# Shaping a minibinder against signal peptidase I

The target, signal peptidase I from Varibaculum: MKILKKLLGAIGTLGIIGIMAVNAYPMLMGGKMYQIETGSMEPTIKTGSYVLIKPTEEIKTGQVIMFDQVGYPVPIVHRVVAINAGGKTLTTRGDANGTEDASIDRSQVRGVVTDVFSQYGAYHRPYQIGAGILSLGLVGLSLTQTSKKGSHKKDA

The starting binder, 87 residues long: QVYYSDNSKEQMRDMMFIIKAFQALLAAKLKKLEKELKEIEKEMKKGGGKEEKEEEKEEVEEEIAQIKILDAALDFFLEFFRAQLND

Here is the predicted structure of the unmutated complex.
């Protein structure tokens, strides 16, 4: 019973450390995490996926970028299909779209997608909350007394 | 069309809550271990079973040290996540 409680505490502690590492990772890599709500990049980026966006000085054809667009209240994530005017303007397209977007100025780009994570993976907020609560519960259980409660009760 | 949501601040607040809850559990464990250490030291002063009690003392002291190290690391990550909320 003592060994089981130590194992529960170790598992719970590792769970908390794991969640901390997951949440620190985007900042440690110099980027920000965003969730994709539409399917314009399917099948490459599935709806609901999390993408890590990092600022970049170099944009290349074939990269997936995040950019602002006039008339859209939120940024767009599409693929660079052409670079024009010596790098000053870009043509983009969603992988699922049949037509190219209107060209954008380089200044509209927020960054490049460097990583894609599943909707139901490490960045899914309900999973993080559930794992956190479970991990705290395991640590709490590891702190309960068993056959040694008689000796500790003398201090209460 | 691609849409995003800014989950970063909510995720940082959730993480900070979990870390603070973990620290509260560690503080409770530390308090119990400190009481246990005092009891062991009392028994050693009475002169019974010195070798066995010395081993018990070392085990309790090691657990206390490990908890204090972990708590310091958690303080570091709390400040790390709190700084993200201010940026």
């Amino acid at each position: 019973m003592k060994i089981l409680k130590k194992l529960l505490g170790a598992i719970g502690t590792l769970g908390i450390i794991g969640i901390m590492a997951v949440n620190a990772y985007p900042m440690l890599m110099g980027g920000k995490m965003y969730q994709i709500e539409t399917g314009s990049m399917e099948p490459t980026i599935k709806t609901g996926s999390y993408v890590l966006i990092k600022p970049t000085e170099e944009i290349k054809t074939g990269q997936v970028i995040m950019f602002d667009q006039v008339g859209y209240p939120v940024p767009i994530v599409h693929r660079v299909v052409a670079i024009n005017a010596g790098g000053k303007t870009l043509t983009t397209r969603g992988d699922a779209n049949g037509t190219e977007d209107a060209s954008i100025d380089r200044s509209q780009v927020r960054g490049v997608v460097t990583d894609v994570f599943s909707q139901y993976g490490a960045y899914h907020r309900p999973y993080q909350i559930g794992a956190g609560i479970l991990s705290l519960g395991l640590v709490g259980l590891s702190l309960t007394q068993t056959s040694k409660k008689g000796s500790h009760k003398k201090d209460a | 069309q691609v849409y995003y949501s800014d989950n970063s601040k909510e995720q940082m607040r959730d993480m900070m809550f979990i870390i603070k809850a973990f620290q509260a559990l560690l503080a409770a464990k530390l308090k119990k271990l400190e009481k246990e250490l005092k009891e062991i030291e009392k028994e050693m002063k009475k002169g019974g079973g010195k070798e066995e009690k010395e081993e018990e003392k070392e085990e309790v002291e090691e657990e206390i040290a490990q908890i204090k190290i972990l708590d310091a690391a958690l303080d570091f990550f709390l400040e790390f996540f709190r700084a993200q909320l201010n940026d």

The site is largely a greasy helical surface of the target, including Ile16, Met20, Met27, Leu136 and Leu143, with Arg125 at its edge. The binder lays two helices against it, while its N-terminal tail reaches toward the target's Thr38.

All structures here are models, and every gain, loss or tie in binding is computed rather than measured. Each design mutates the baseline, the best binder so far.

## K35E + F77I + F80M

On the binder's second helix, Phe77 touches the target's Met20, and Phe80 its Ala24, Met27 and Leu28. Lys35 has no steady partner. Can nonaromatic side chains serve here?

Prediction: Computed binding goes down sharply, and no reliable complex emerges. Removing both rings may leave gaps, though the charge reversal could also contribute.

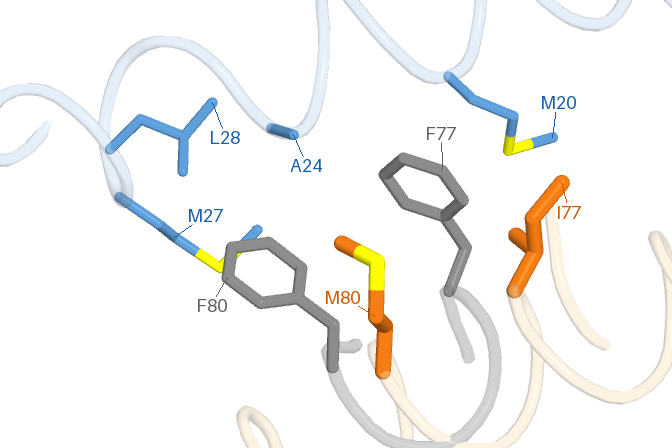
F80M and F77I near the target's Met20, Ala24, Met27 and Leu28, with old side chains gray, new ones orange and target residues blue. These views use one predicted model apiece and draw its polar contacts as dashes; only those that persist from model to model count as bonds in the text.

## Q11E + E36A

On the binder's first helix, Gln11 hydrogen-bonds to the backbone of the target's Tyr123, while Glu36 has no lasting contact. What follows from these mutations?

Prediction: The pair is predicted to be very damaging, leaving the placement uncertain. Glutamate lacks glutamine's hydrogen-bond donor, a possible cause.

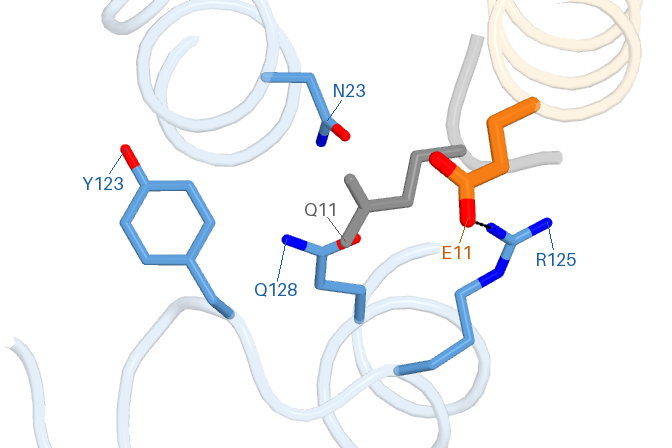
Q11E near the target's Tyr123, Arg125 and Gln128.

## S8N + K32L

The binder's Ser8 has no steady partner, and its Lys32 grazes the target's Leu143 and Gln145. Do such peripheral positions matter?

Prediction: This design is superior by the score and becomes the baseline. Asn8 finds no regular partner and Leu32 only brushes the target's Leu143, so contacts explain little.

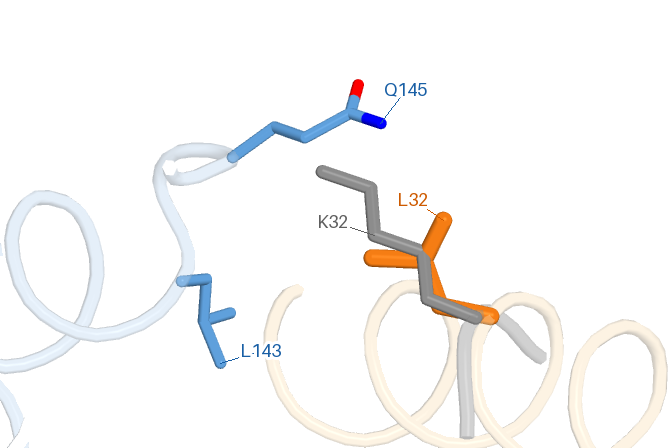
K32L beside the target's Leu143 and Gln145.

## M15I + F22W

The binder's Met15 rests on the target's Ile19 and Asn23, and Phe22 on its Thr13, Ile16, Leu136 and Val139. How do a branched chain and a larger ring fare?

Prediction: They are computed to be highly unfavorable, with no dependable pose. Tryptophan may crowd its niche, or isoleucine may fit poorly.

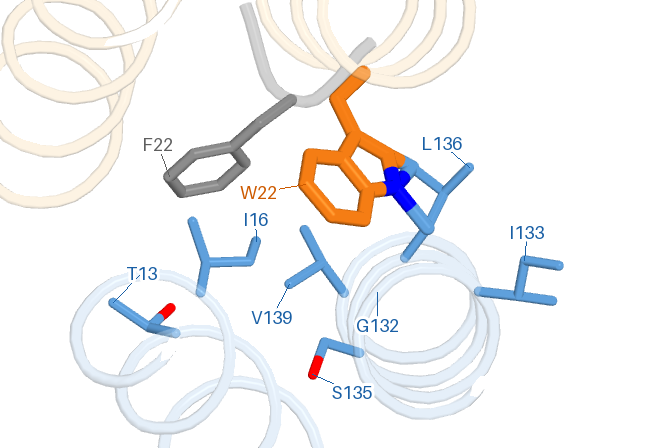
F22W among the target's Thr13, Ile16, Leu136 and Val139.

## K29W + F81V

The binder's Lys29 lies against the target's Leu143, and Phe81 against its Met20, Asn23 and Ala24. What if one grows and the other shrinks?

Prediction: Computed binding goes down. Trp29 keeps the Leu143 contact, but Val81 merely skims the target's Met27, and the binder's Phe80 leaves Ala24. Valine is probably too short to replace the ring.

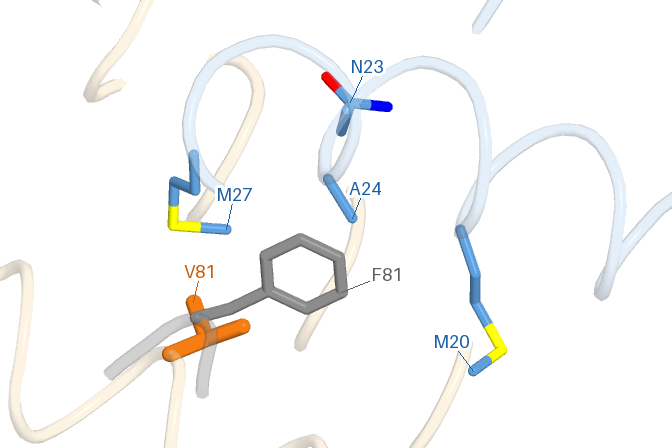
F81V facing the target's Met20, Asn23 and Ala24.

## Q1V + M15F

The binder's Gln1 touches the target's Ile76 and bonds through its backbone to Thr38. Met15 meets the target's Ile19 and Asn23. What do valine and phenylalanine do here?

Prediction: The design is far inferior by the score and has no convincing pose. A rigid ring at 15 may be too bulky, although Val1 could share the blame.

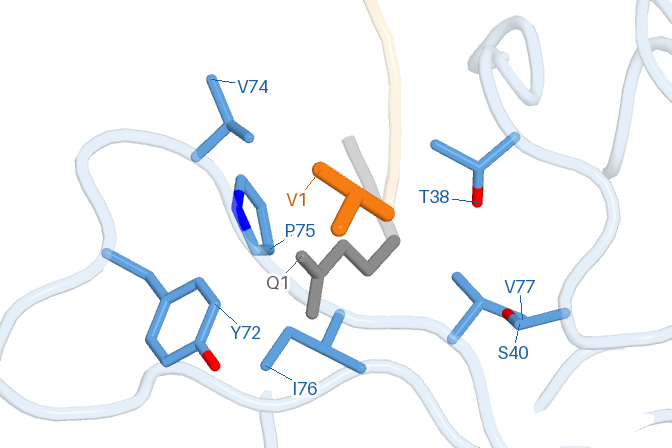
Q1V near the target's Thr38 and Ile76.

## V2N + Y4A + N7K

These binder residues make only glancing contacts: Val2 around the target's Thr38, Tyr4 with its Gln35 and Glu37, and Asn7 with its Arg125. What does remodelling this end do?

Prediction: The trio is predicted to be advantageous and joins the baseline. Asn2 hydrogen-bonds to the target's Thr38, Ser40, Val77 and His78, Ala4 pairs backbones with its Pro75, and Lys7 rests on its Gln35. Closer seating of the tail may explain the gain.

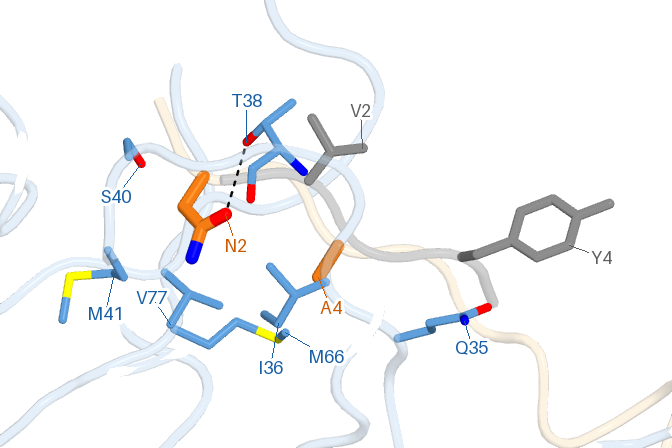
V2N and Y4A near the target's Thr38, Ser40 and Val77, with the old binder overlaid on the new pose.

## Y3N + K29L + F77W

The binder's Tyr3 bonds to the target's Glu37 and Thr38 and touches its Tyr72, Val74 and Ile76. Lys29 meets the target's Leu143, and Phe77 its Met20. How does redistributing bulk play out?

Prediction: Computed binding falls steeply, and no trustworthy complex forms. Lost packing at 3 and crowding at 77 are both plausible causes.

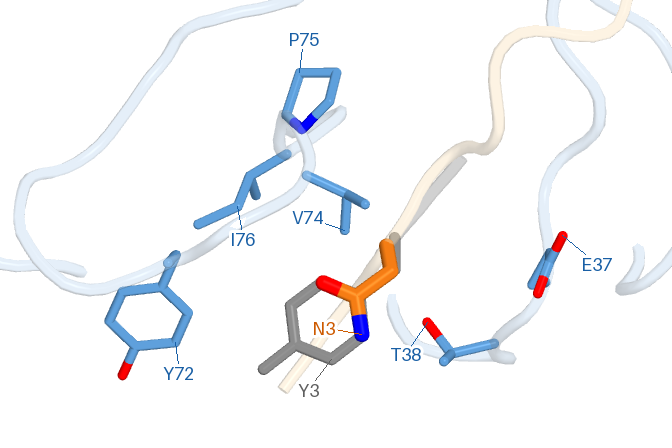
Y3N near the target's Glu37, Thr38, Tyr72 and Val74.

## M15R + Q84L

In this baseline, the binder's Met15 contacts the target's Ile19 and Met20, and Gln84 its Met27. What happens when one gains a charge and the other turns nonpolar?

Prediction: The combination is computed to be strongly unfavorable, with no settled pose. Burying arginine among greasy side chains is the likelier problem.

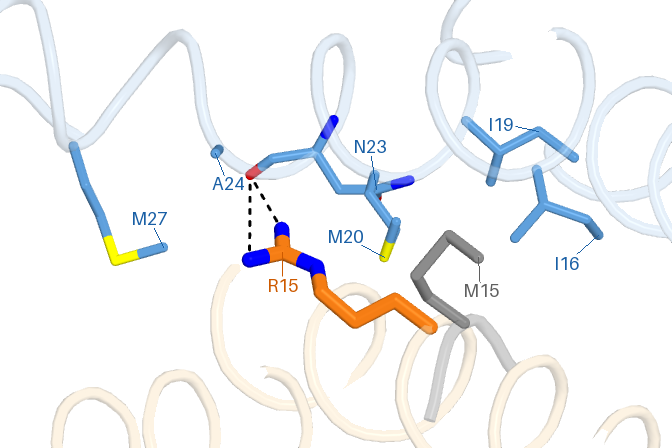
M15R facing the target's Ile19 and Met20.

## M15V + F77M

The binder's Met15 and Phe77 both lean on the target's Met20, and Met15 also on its Ile19. Will smaller hydrophobic residues do?

Prediction: Computed binding goes up, and both mutations are kept. Val15 touches the target's Asn23, while Met77 holds Met20. Compact valine and flexible methionine may fit where isoleucine did not, though no design separates their effects.

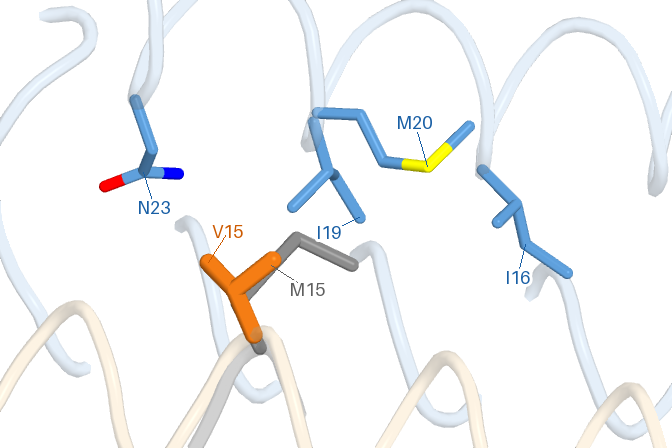
M15V near the target's Ile19, Met20 and Asn23.

## A4G + E10Q + F80L

The binder's Ala4 now touches the target's Tyr34, Glu10 forms a salt bridge with its Arg125, and Phe80 covers its Ala24 and Met27. How much do these contacts matter?

Prediction: The design is markedly inferior by the score. Gly4 and Gln10 lose steady contact, and Leu80 keeps only Met27. Neutralizing the salt bridge may be costly, as may loosening the tail with glycine.

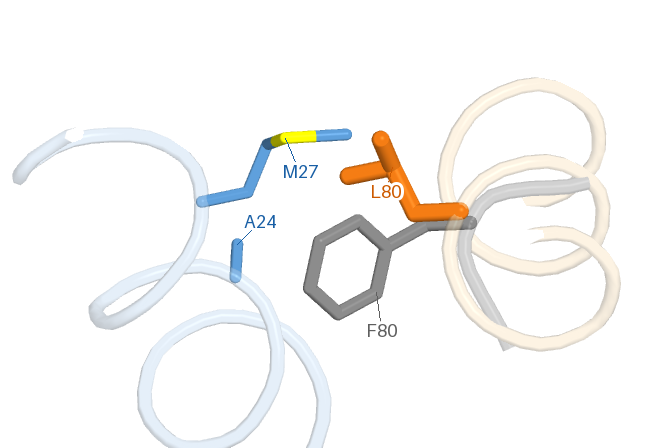
F80L near the target's Ala24 and Met27, with the old binder overlaid on the new pose.

## D6M + K7R

The binder's Asp6 has no stable partner, and Lys7 touches the target's Gln35. Do larger side chains change anything?

Prediction: Both are predicted to be tolerated, and the baseline stays. Met6 grazes the target's Met33 and Tyr34, and Arg7 rests on Tyr34, apparently trading one edge contact for another.

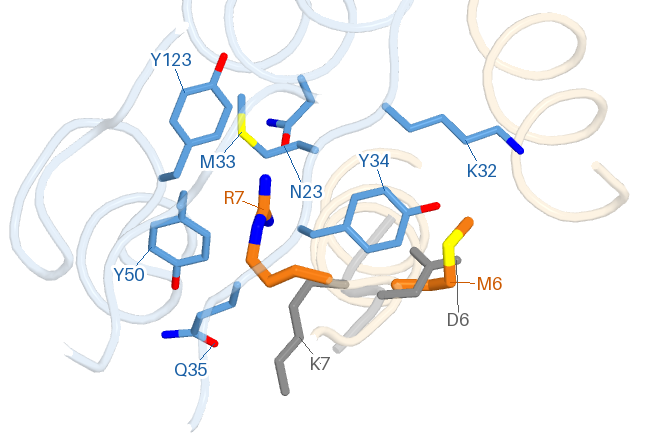
K7R and D6M near the target's Met33, Tyr34 and Gln35.

## Y3H + N8Q

The binder's Tyr3 sits on the target's Val74, and Asn8 now hydrogen-bonds to the backbone of its Met33. How do related side chains compare?

Prediction: The pair is computed to be unfavorable. His3 keeps Val74 and adds backbone bonds to the target's Glu37 and Thr38, but Gln8 touches Met33 without bonding. The longer amide may miss the required geometry.

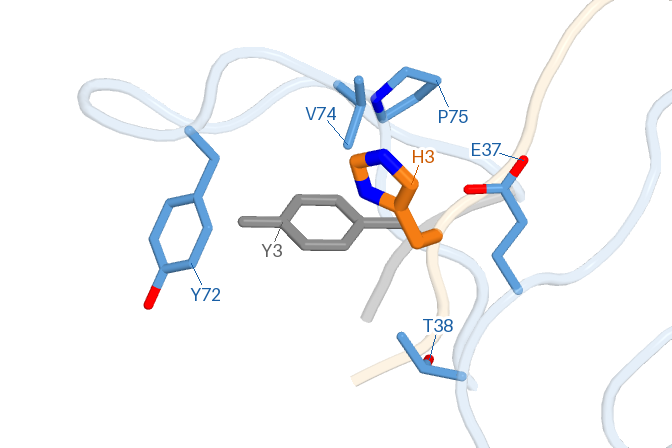
Y3H beside the target's Glu37, Thr38 and Val74.

## N2H + D14W + Q84I

In the current model, the binder's Asn2 has no steady contact, Asp14 forms a salt bridge with the target's Arg125, and Gln84 touches its Met27. Can packing replace charge?

Prediction: Computed binding is about level, so nothing is kept. His2 meets the target's Ile36, Trp14 its Ile129 and Ile133, and Ile84 its Met27. New packing may offset the lost bridge.

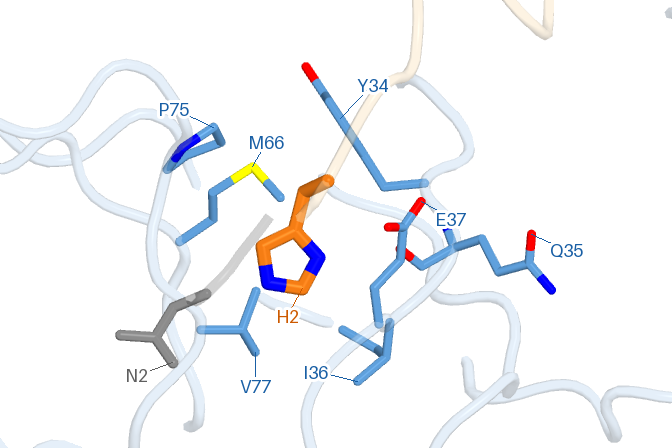
N2H near the target's Ile36, with the old binder overlaid on the new pose.

## L74S + F80L

The binder's Leu74 touches the target's Met20, and Phe80 its Ala24 and Met27. What comes of trimming both?

Prediction: This design is superior by the score and takes over as baseline. Ser74 only grazes Met20 and Leu80 retains Met27, while the binder's Leu70, Val15 and Gln11 gain the target's Thr13, Ile19 and Gln128, respectively. Less bulk may let the helices resettle. F80L alone therefore seems unlikely to explain the earlier loss with A4G + E10Q.

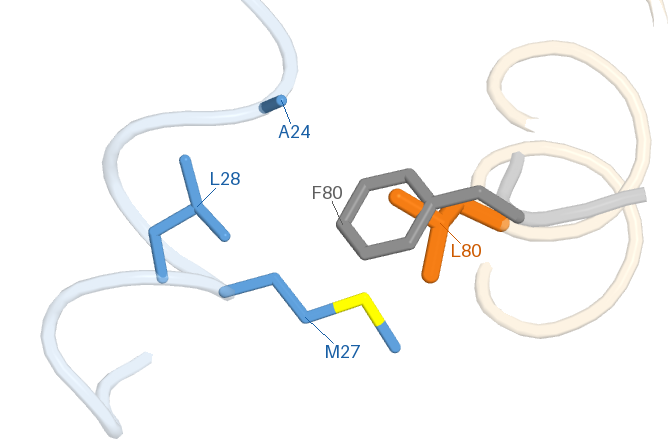
F80L beside the target's Ala24, Met27 and Leu28.

## A21L + E34K + E58A

The binder's Ala21 touches the target's Leu136, whereas Glu34 and Glu58 lack steady partners. What do added bulk and fewer acids bring?

Prediction: The changes are predicted to be neutral and are not kept. Leu21 meets the same Leu136, and the other two still find no partner, so little seems to be added.

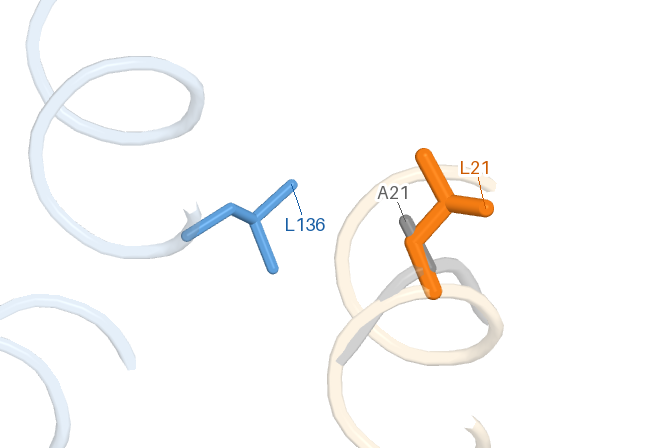
A21L against the target's Leu136.

## Q1K + A21V

The binder's Gln1 brushes the target's Thr38, and Ala21 meets its Leu136. How do lysine and valine compare?

Prediction: The score is essentially tied, and the baseline stands. Lys1 bonds through its backbone to Thr38 and touches the target's Tyr72, while Val21 keeps Leu136. The tail may be too mobile for these contacts to count.

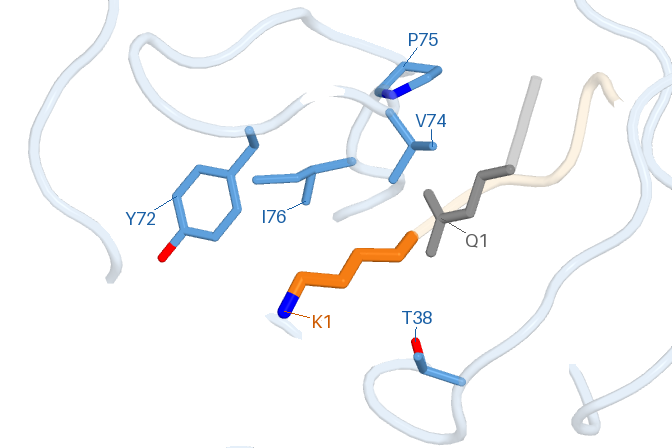
Q1K near the target's Thr38 and Tyr72, with the old binder overlaid on the new pose.

## E41K + L78K

Neither Glu41 nor Leu78 of the binder holds a target contact. Does extra positive charge matter?

Prediction: Computed binding hardly moves, and the baseline remains. Neither lysine engages the target, which probably explains the tie.

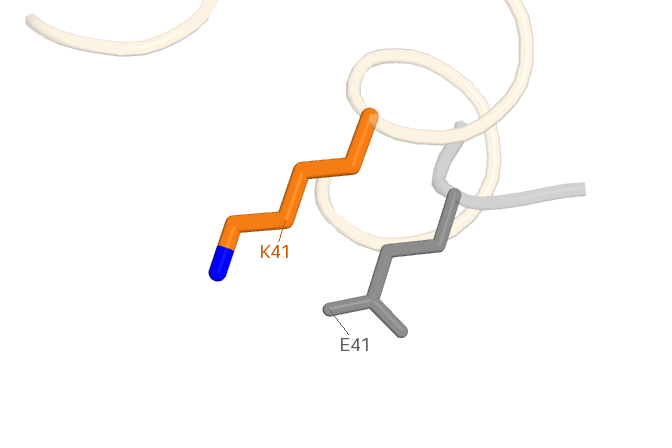
E41K, with no target residue close enough to draw.

## The resulting binder

The best design overall: QNYASDKNKEQMRDVMFIIKAFQALLAAKLKLLEKELKEIEKEMKKGGGKEEKEEEKEEVEEEIAQIKILDAASDFMLELFRAQLND

It carries V2N + Y4A + N7K + S8N + M15V + K32L + L74S + F77M + F80L and is far superior to the start by the score, with a confidently modelled interface.

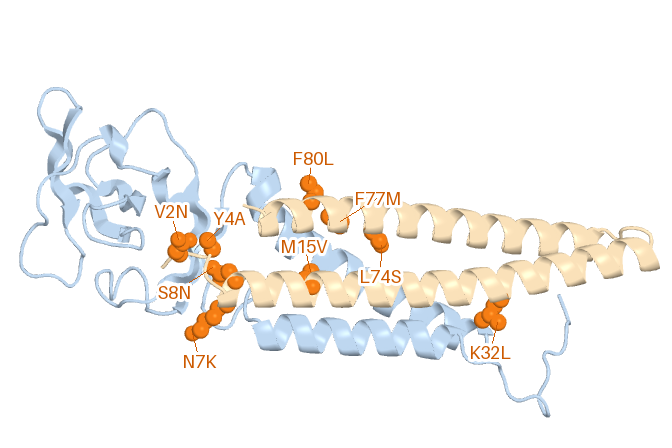
The final complex, target pale blue and binder pale orange, with side chains that differ from the start as orange spheres.

## What this target wants

The predictions favor a hydrophobic face with a polar edge. On the binder's first helix, Val15, Ile18, Ile19, Ala21, Phe22 and Leu25 cover the target's helices, including Ile16, Met20, Leu136 and Val139. On the second, flexible Met77 and aromatic Phe81 meet the target's Met20, while Leu80 and Gln84 meet its Met27. At the edge, the binder's acidic Glu10 and Asp14 pair with the target's Arg125, and the amide of Gln11 bonds to its Tyr123 and Gln128. Binder positions 14 and 21 also accept larger hydrophobic residues. The tail's contacts shift between models and are absent from the final interface.

Because mutations come in groups, the cautions are inferences. The predictions disfavor isoleucine, phenylalanine or arginine at binder position 15, tryptophan at 22, isoleucine or tryptophan at 77, a small residue at 81, and altered charge at 10 or 11.